# Varying a minibinder against a bacterial thioesterase domain

The target is a thioesterase domain-containing protein from Pseudomonadota.

Target sequence: MVASIFDDFPSPSSARLLGWEMKGFDAEARTIEIGFQLDDRFLNPAGTVQGGFLAAMLDDTQGPCLFAASEGTVYAPTIDFHVVCLKPARPGRFTGKGRVVSLGKTIAVTEAELFDEGGSMVARGTFTGRVMEGAMARRGEK

Starting binder sequence: SDDDEEQLAIYQPMAGMAYFMIKQMEKNIEKNGGKGEDSKQGAKMIKKMEKRAKEMMEAIKKLQ

Co-folded model of the target and the binder:
């Protein structure tokens, strides 16, 4: 990777904040595995990770899954999602597992599951994105 | 123009994501010693994403 390319494009700040780490990607299955690391900054007053940050980890799992599955040709900002928080989460390491459910011309559907360090699912979600392709992609990029 | 702004709103986040994921995939391959079929498939994906990232950077330059 040429370092000068990164001088023009800083890393996504949400990925740095959440301790985002790519653990794996399966191109055939269109699935991804992402690690996260959270500390006390993310807690609600009850001492558990606030639900909005569980949703953020799920979103930062599904988005990269779709991008990688399309080999970097699809940008599909989320227009709707449904997240279920299944159990309280403590600060620490998390694993997100995402998959592409459907990728059409205008709508993408993805899912993600979030696991704590012990392997218990703490949240899951379904995401709908509006597929947006740049002019090169729309004109039959080879 | 409004069309240029729309294209920038697409290409800028895509280029950022591509380079971030490329760096992460490279780290993964290094941790595995660059061996095995998974590492070879990862290297192919990196090449494709690098090509895409360069194309997106060229498009961004033209719009700015």
């Amino acid at each position: 990777m040429v370092a000068s390319i990164f001088d023009d494009f800083p890393s996504p700040s949400s990925a740095r904040l959440l301790g985002w780490e790519m653990k794996g990607f399966d191109a055939e299955a269109r699935t991804i595995e992402i690690g996260f690391q959270l500390d006390d900054r993310f807690l609600n007053p009850a001492g558990t990770v606030q639900g909005g940050f569980l949703a953020a980890m799920l979103d930062d799992t599904q988005g990269p899954c779709l991008f990688a599955a399309s080999e970097g040709t699809v940008y599909a900002p989320t227009i709707d999602f449904h997240v279920v928080c299944l159990k309280p989460a403590r600060p620490g390491r998390f694993t997100g597992k995402g998959r592409v459910v459907s990728l059409g011309k205008t709508i993408a559907v993805t899912e993600a599951e979030l696991f704590d360090e012990g392997g218990s699912m703490v949240a899951r979600g379904t995401f709908t994105g509006r597929v947006m392709e740049g002019a090169m992609a729309r004109r039959g990029e080879k | 123009s409004d069309d240029d702004e729309e294209q920038l709103a697409i290409y800028q986040p895509m280029a950022g994501m591509a380079y971030f994921m490329i760096k992460q995939m490279e780290k993964n391959i290094e941790k595995n010693g660059g061996k095995g079929e998974d590492s070879k498939q990862g290297a192919k994906m990196i090449k494709k994403m690098e090509k895409r990232a360069k194309e997106m950077m060229e498009a961004i330059k033209k719009l700015q």

Nothing here is measured; every structure and outcome is a prediction.

## The first helix and its partners

The first step changes binder isoleucine 22, which has no lasting target contact, to tryptophan. With this change, predicted affinity holds steady. Trp22 reaches the target's Phe6, apparently to little benefit. The starting design remains the incumbent, the best design so far and the basis for the next step.

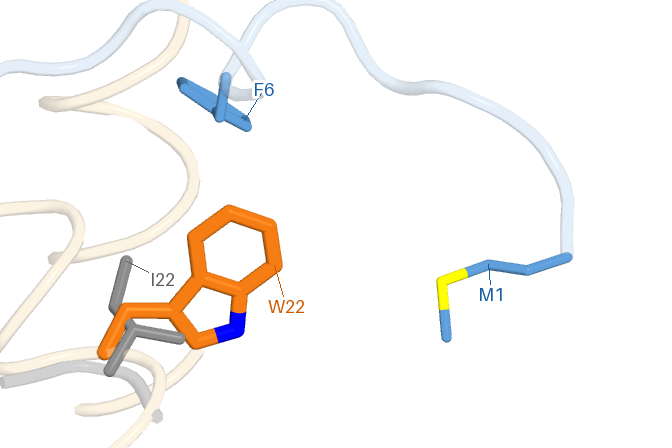
Isoleucine 22 to tryptophan near target Met1 and Phe6, with the old side chain gray, the new one orange and target residues blue. Here and below, any dashes link polar atoms that lie close in one sampled model; the description keeps to bonds found in a majority of the models.

Next, binder lysine 31, which forms a salt bridge with target Glu21, changes to phenylalanine. The variant is computed to be on par with the incumbent and is set aside. The ring finds no steady partner, suggesting that the bridge is dispensable here.

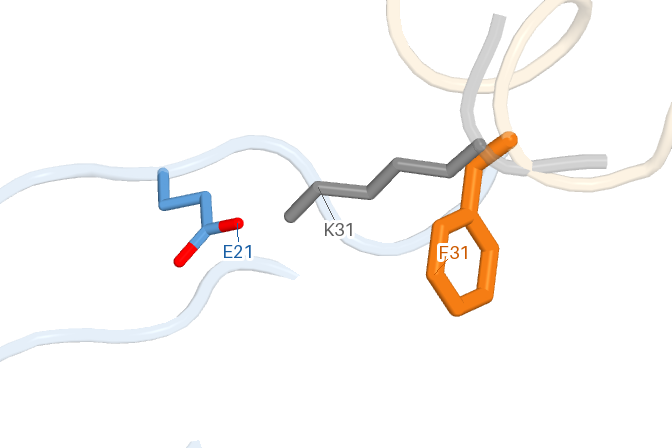
Lysine 31 to phenylalanine, with target Glu21.

One step changes both alanine 18 to lysine and asparagine 28 to aspartate. The alanine rests against target Phe67, and the asparagine hydrogen-bonds to the backbone of target Lys23. According to the prediction, the pair makes the binder worse at holding the target, so neither is kept. The variant cannot be placed reliably. A long, charged lysine may fit poorly against Phe67, but neither change is tested alone.

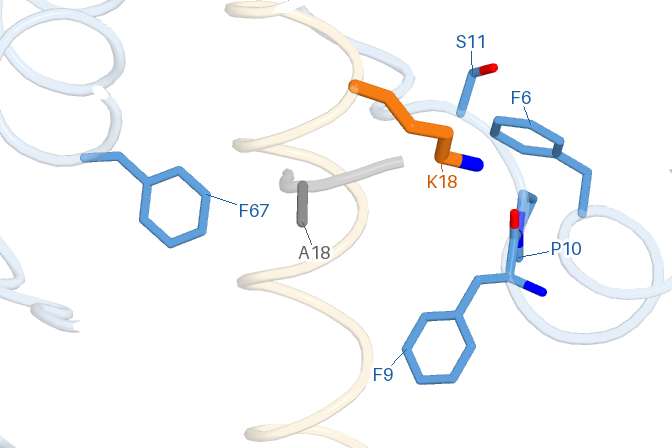
Alanine 18 to lysine, overlaid on the earlier design's pose, near target Phe6, Phe9 and Phe67.

Another pairing changes methionine 21 to leucine and asparagine 28 to phenylalanine. The methionine touches target Met22, Pro64 and Phe67, while the asparagine makes the backbone bond just described. Together they strengthen predicted binding, and both are kept. Leu21 contacts target Pro64, Phe67 and Ala68, and Phe28 lies along target Lys23 and Gly24. Better nonpolar packing at either site could be responsible.

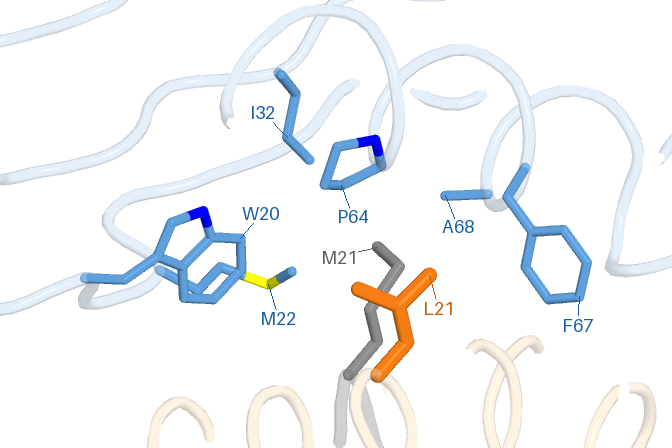
Methionine 21 to leucine, with target Met22, Pro64, Phe67 and Ala68.

The following step changes leucine 21, seated on that Pro64, Phe67 and Ala68 patch, to alanine. With alanine introduced, modelled affinity falls, so leucine stays. Ala21 makes no stable contact, which suggests that this hydrophobic patch needs a side chain long enough to reach it.

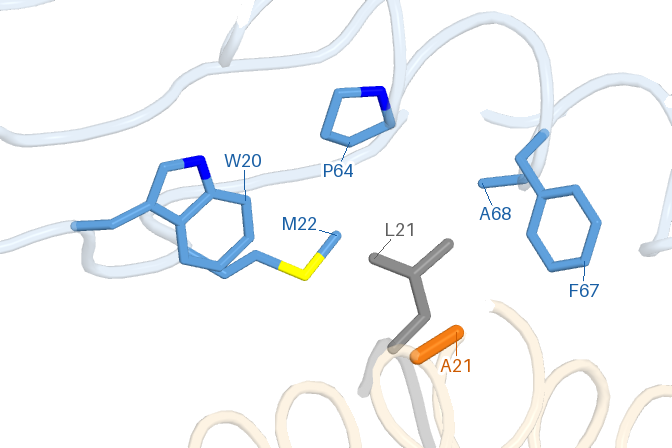
Leucine 21 to alanine, with target Pro64, Phe67 and Ala68.

The binder's own lysine 23, without a regular partner in the incumbent, changes to tryptophan. The variant is expected to bind about as tightly and is not adopted. Trp23 only grazes target Val2 and Phe6, probably burying too little surface to matter.

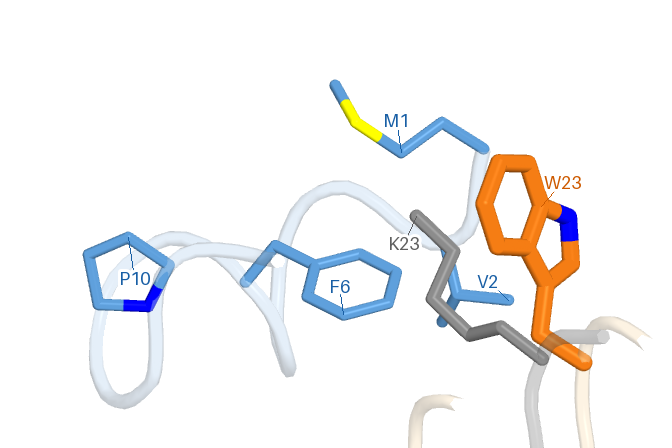
Lysine 23 to tryptophan, near target Val2 and Phe6.

Binder lysine 31, paired with target Glu21 but also near the positive target Lys23, now changes to tryptophan. The prediction is a poorer hold on the target, and lysine stays. Trp31 loses the salt bridge and gains no lasting contact. Phenylalanine loses the same bridge without penalty in the starting design, so that loss alone does not explain the result.

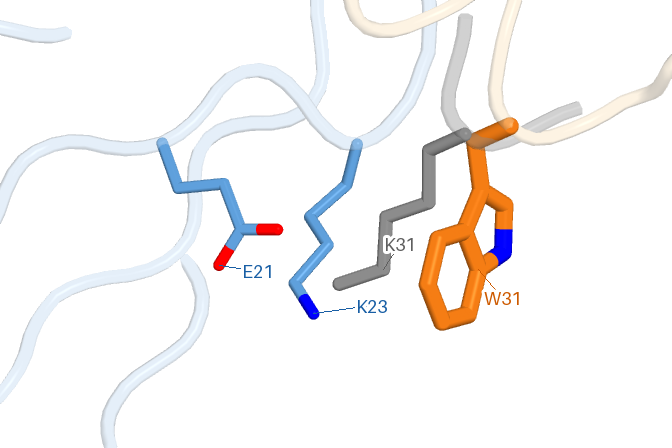
Lysine 31 to tryptophan, with target Glu21 and Lys23.

## Along the second helix

Binder aspartate 38, which just brushes target Phe25, changes to phenylalanine. This leaves predicted binding unchanged, and the incumbent stands. Phe38 settles against target Met22, Gly24 and Phe25, but binder Leu21 loses target Ala68 and binder Phe28 loses target Gly24. The gains and losses may cancel.

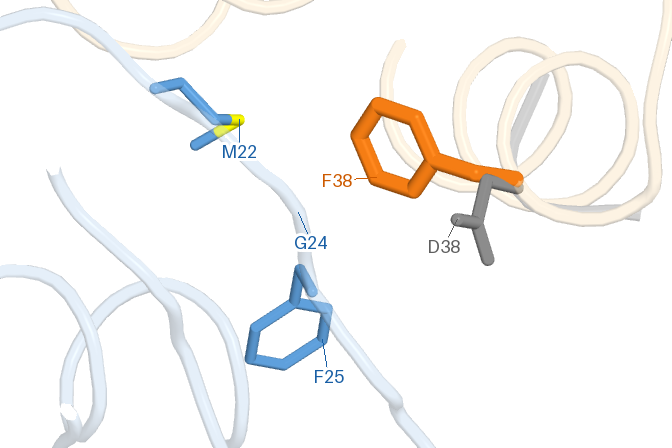
Aspartate 38 to phenylalanine, with target Met22, Gly24 and Phe25.

Binder arginine 52, which leans on target Thr73, changes to glutamate. With the charge reversed, computed affinity drops, and arginine stays. Glu52 still touches Thr73, but its negative charge may be unwelcome near target Glu71. Binder Tyr11 also loses its hydrogen bond to the backbone of target Ala135.

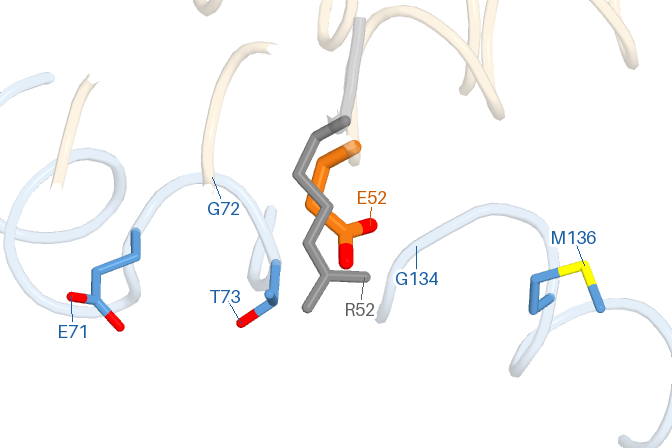
Arginine 52 to glutamate, with target Glu71, Gly72 and Thr73.

Binder alanine 53, which makes no consistent contact, changes to leucine. The variant is predicted to bind more tightly than the incumbent and replaces it. Leu53 reaches target Phe6, plausibly covering aromatic surface that a methyl group leaves open. Tryptophan at position 22 touches the same ring to no advantage, so the direction of approach may matter.

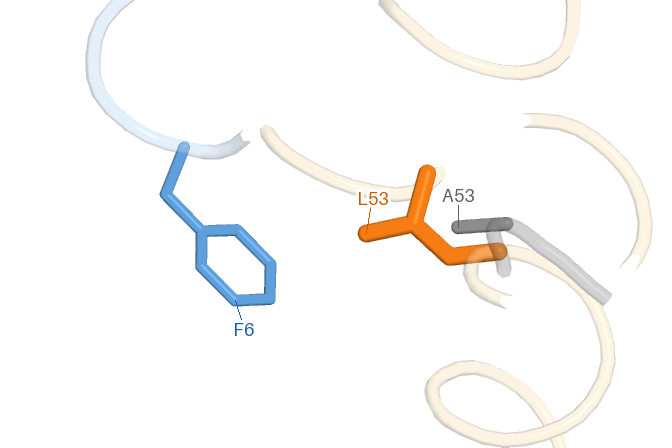
Alanine 53 to leucine, with target Phe6.

## Facing the two ends of the target chain

Two binder neighbors change together, tyrosine 19 to valine and phenylalanine 20 to isoleucine. The tyrosine contacts target Phe6 and Phe9, and the phenylalanine contacts target Pro12, Ala15 and Trp20. According to the prediction, the binder holds the target less well, so both rings stay. Val19 keeps only Phe6, and Ile20 loses Ala15. These smaller, beta-branched residues have less reach and suit helices less well, and either effect could contribute.

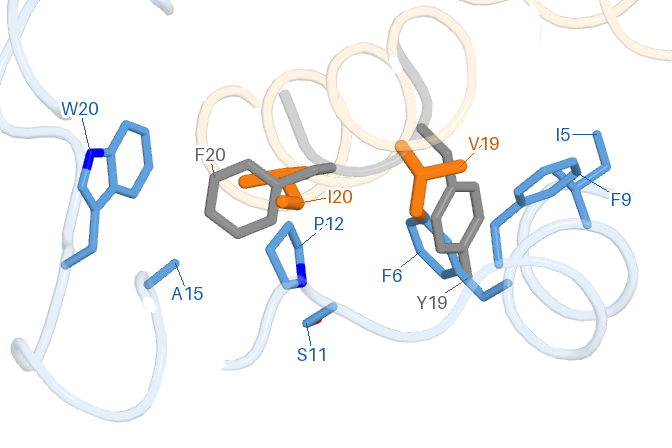
Tyrosine 19 to valine and phenylalanine 20 to isoleucine, with target Phe6, Phe9, Pro12, Ala15 and Trp20.

Binder glutamate 55, lying against target Met136, changes to glutamine. The change leaves modelled binding where it is and is not carried forward. Gln55 keeps the contact, which presumably depends more on shape than on charge.

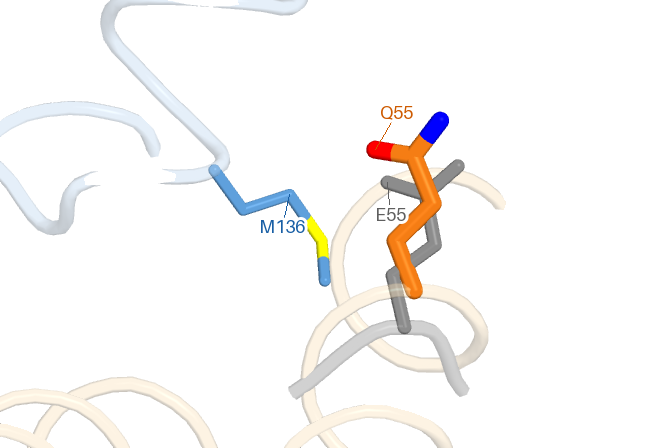
Glutamate 55 to glutamine, with target Met136.

Binder alanine 9, at the fringe of target Tyr75, changes to leucine. With leucine in place, predicted affinity falls, and alanine stays. Leu9 still only skims Tyr75, and the contacts offer no explanation for the decline.

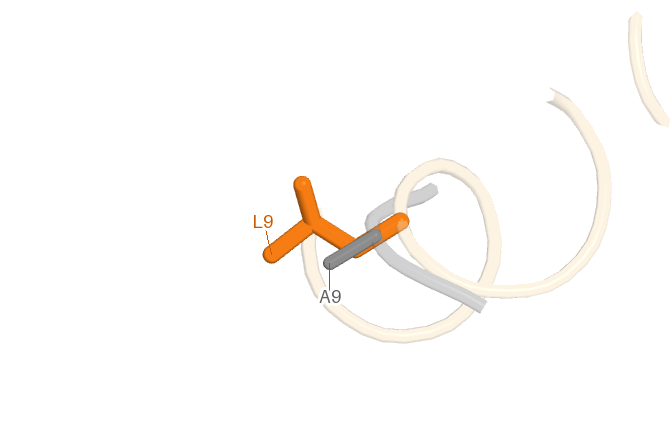
Alanine 9 to leucine, with no target residue close enough to be drawn.

## Across the target's loops and strand

Binder methionine 49, which touches target Phe67, Ala68, Glu71 and Gly72, changes to leucine. The variant is computed to be tighter and becomes the incumbent. Leu49 retains only Glu71, while binder Met45 picks up target Ala68. The contacts do not readily explain the gain, though a less flexible side chain may cost less to hold in place.

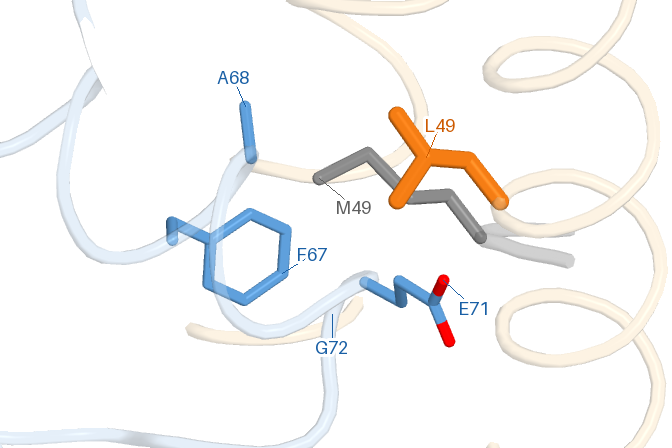
Methionine 49 to leucine, with target Phe67, Ala68, Glu71 and Gly72.

Binder phenylalanine 28, now spanning target Met22, Lys23 and Gly24, changes to arginine. By the prediction, the binder is no better or worse at holding the target, so phenylalanine remains. Arg28 lies against Lys23 and hydrogen-bonds to its backbone, perhaps making up for the lost ring packing.

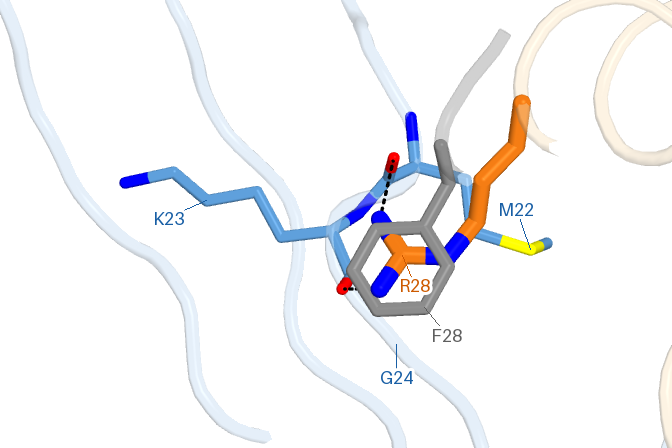
Phenylalanine 28 to arginine, with target Met22, Lys23 and Gly24.

Binder methionine 57, in contact with target Phe9, changes to glutamine. This leaves expected binding about the same, and methionine stays. Gln57 also touches Phe9, suggesting that a polar side chain of similar length can serve here.

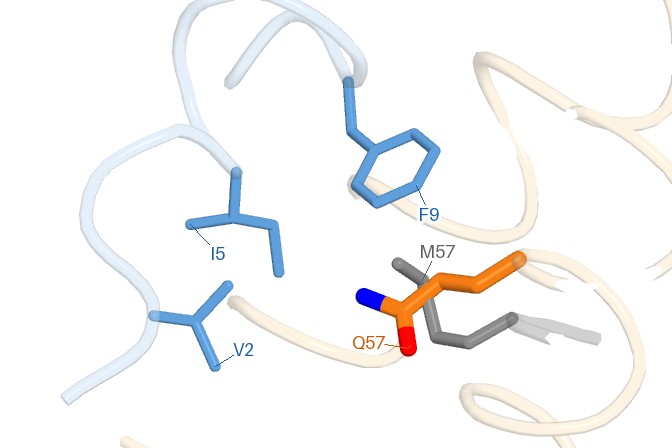
Methionine 57 to glutamine, with target Val2, Ile5 and Phe9.

Binder glycine 42, which has no settled target partner, changes to methionine. The change strengthens predicted binding and joins the incumbent. Met42 extends onto target Met22, Gly24 and Phe25. It probably fills vacant space beside the strand, and replacing glycine may also steady the helix.

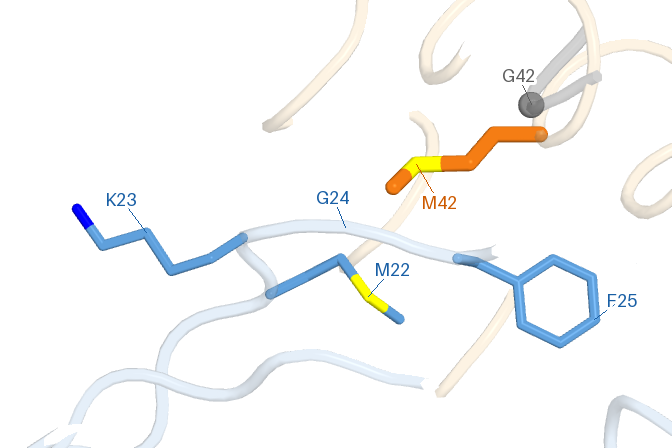
Glycine 42 to methionine, with target Met22, Gly24 and Phe25.

A combined step changes aspartate 3 to alanine, methionine 45 to leucine, arginine 52 to glutamine and methionine 56 to leucine. Asp3 has no regular contact, Met45 touches target Phe25, Ala68 and Glu71, Arg52 touches target Gly72 and Thr73, and Met56 touches target Met136. With all four introduced, predicted affinity rises, and all are kept. Leu45 preserves the methionine's partners, while Ala3 and Leu56 make no lasting contact. Gln52 hydrogen-bonds to target Arg139 and the backbone of target Gly72. Those bonds may help, but no single change can be given the credit.

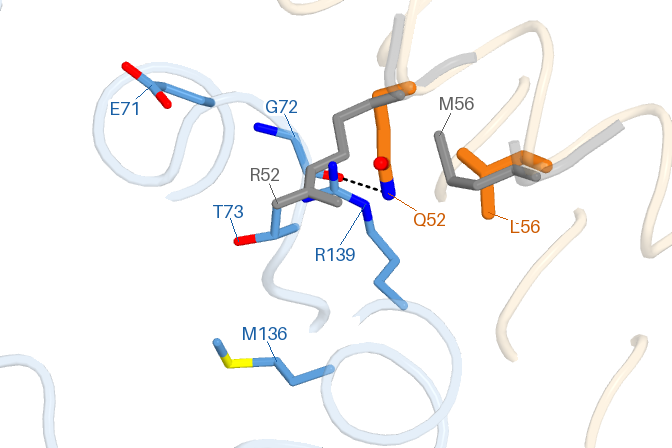
Arginine 52 to glutamine and methionine 56 to leucine, with target Gly72, Thr73, Met136 and Arg139.

## The whole interface

This incumbent is the best design of the series. It is predicted to bind far better than the start, and its interface is modelled with confidence. Relative to the start, it carries Ala3, Leu21, Phe28, Met42, Leu45, Leu49, Gln52, Leu53 and Leu56.

Final binder sequence: SDADEEQLAIYQPMAGMAYFLIKQMEKFIEKNGGKGEDSKQMAKLIKKLEKQLKELMEAIKKLQ

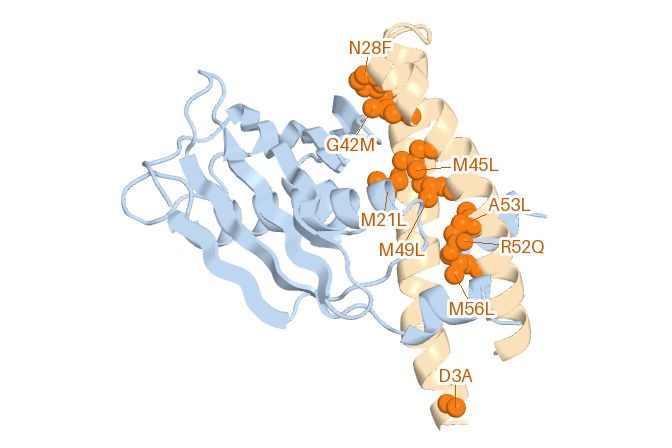
The final complex, with the target pale blue, the binder pale orange and side chains that differ from the start as orange spheres.

The predictions favor a broad hydrophobic face. Binder Met14, Met17, Ala18 and Leu21 gather around target Phe67, and position 21 needs more bulk than alanine offers. Binder Ile10 and Pro13 cover target Tyr75, although neither is varied. Aromatic rings at binder positions 19 and 20 are favored as a pair, facing target Phe6 and Trp20. On the second helix, the individually supported choices are methionine at 42 against the target's strand, leucine at 49 beside target Glu71 and leucine at 53 on target Phe6.

Polar residues appear to suit other sites. Neutral glutamine fits at binder position 52, though it is tested only with other changes, while position 28 tolerates arginine and positions 55 and 57 tolerate glutamine. The predictions discourage glutamate at 52, tryptophan at 31, leucine at 9, and lysine at 18 combined with aspartate at 28. Large rings at 22, 23 or 38 bring no computed gain. Added bulk is favored where a small residue faces nonpolar target surface that it cannot yet reach.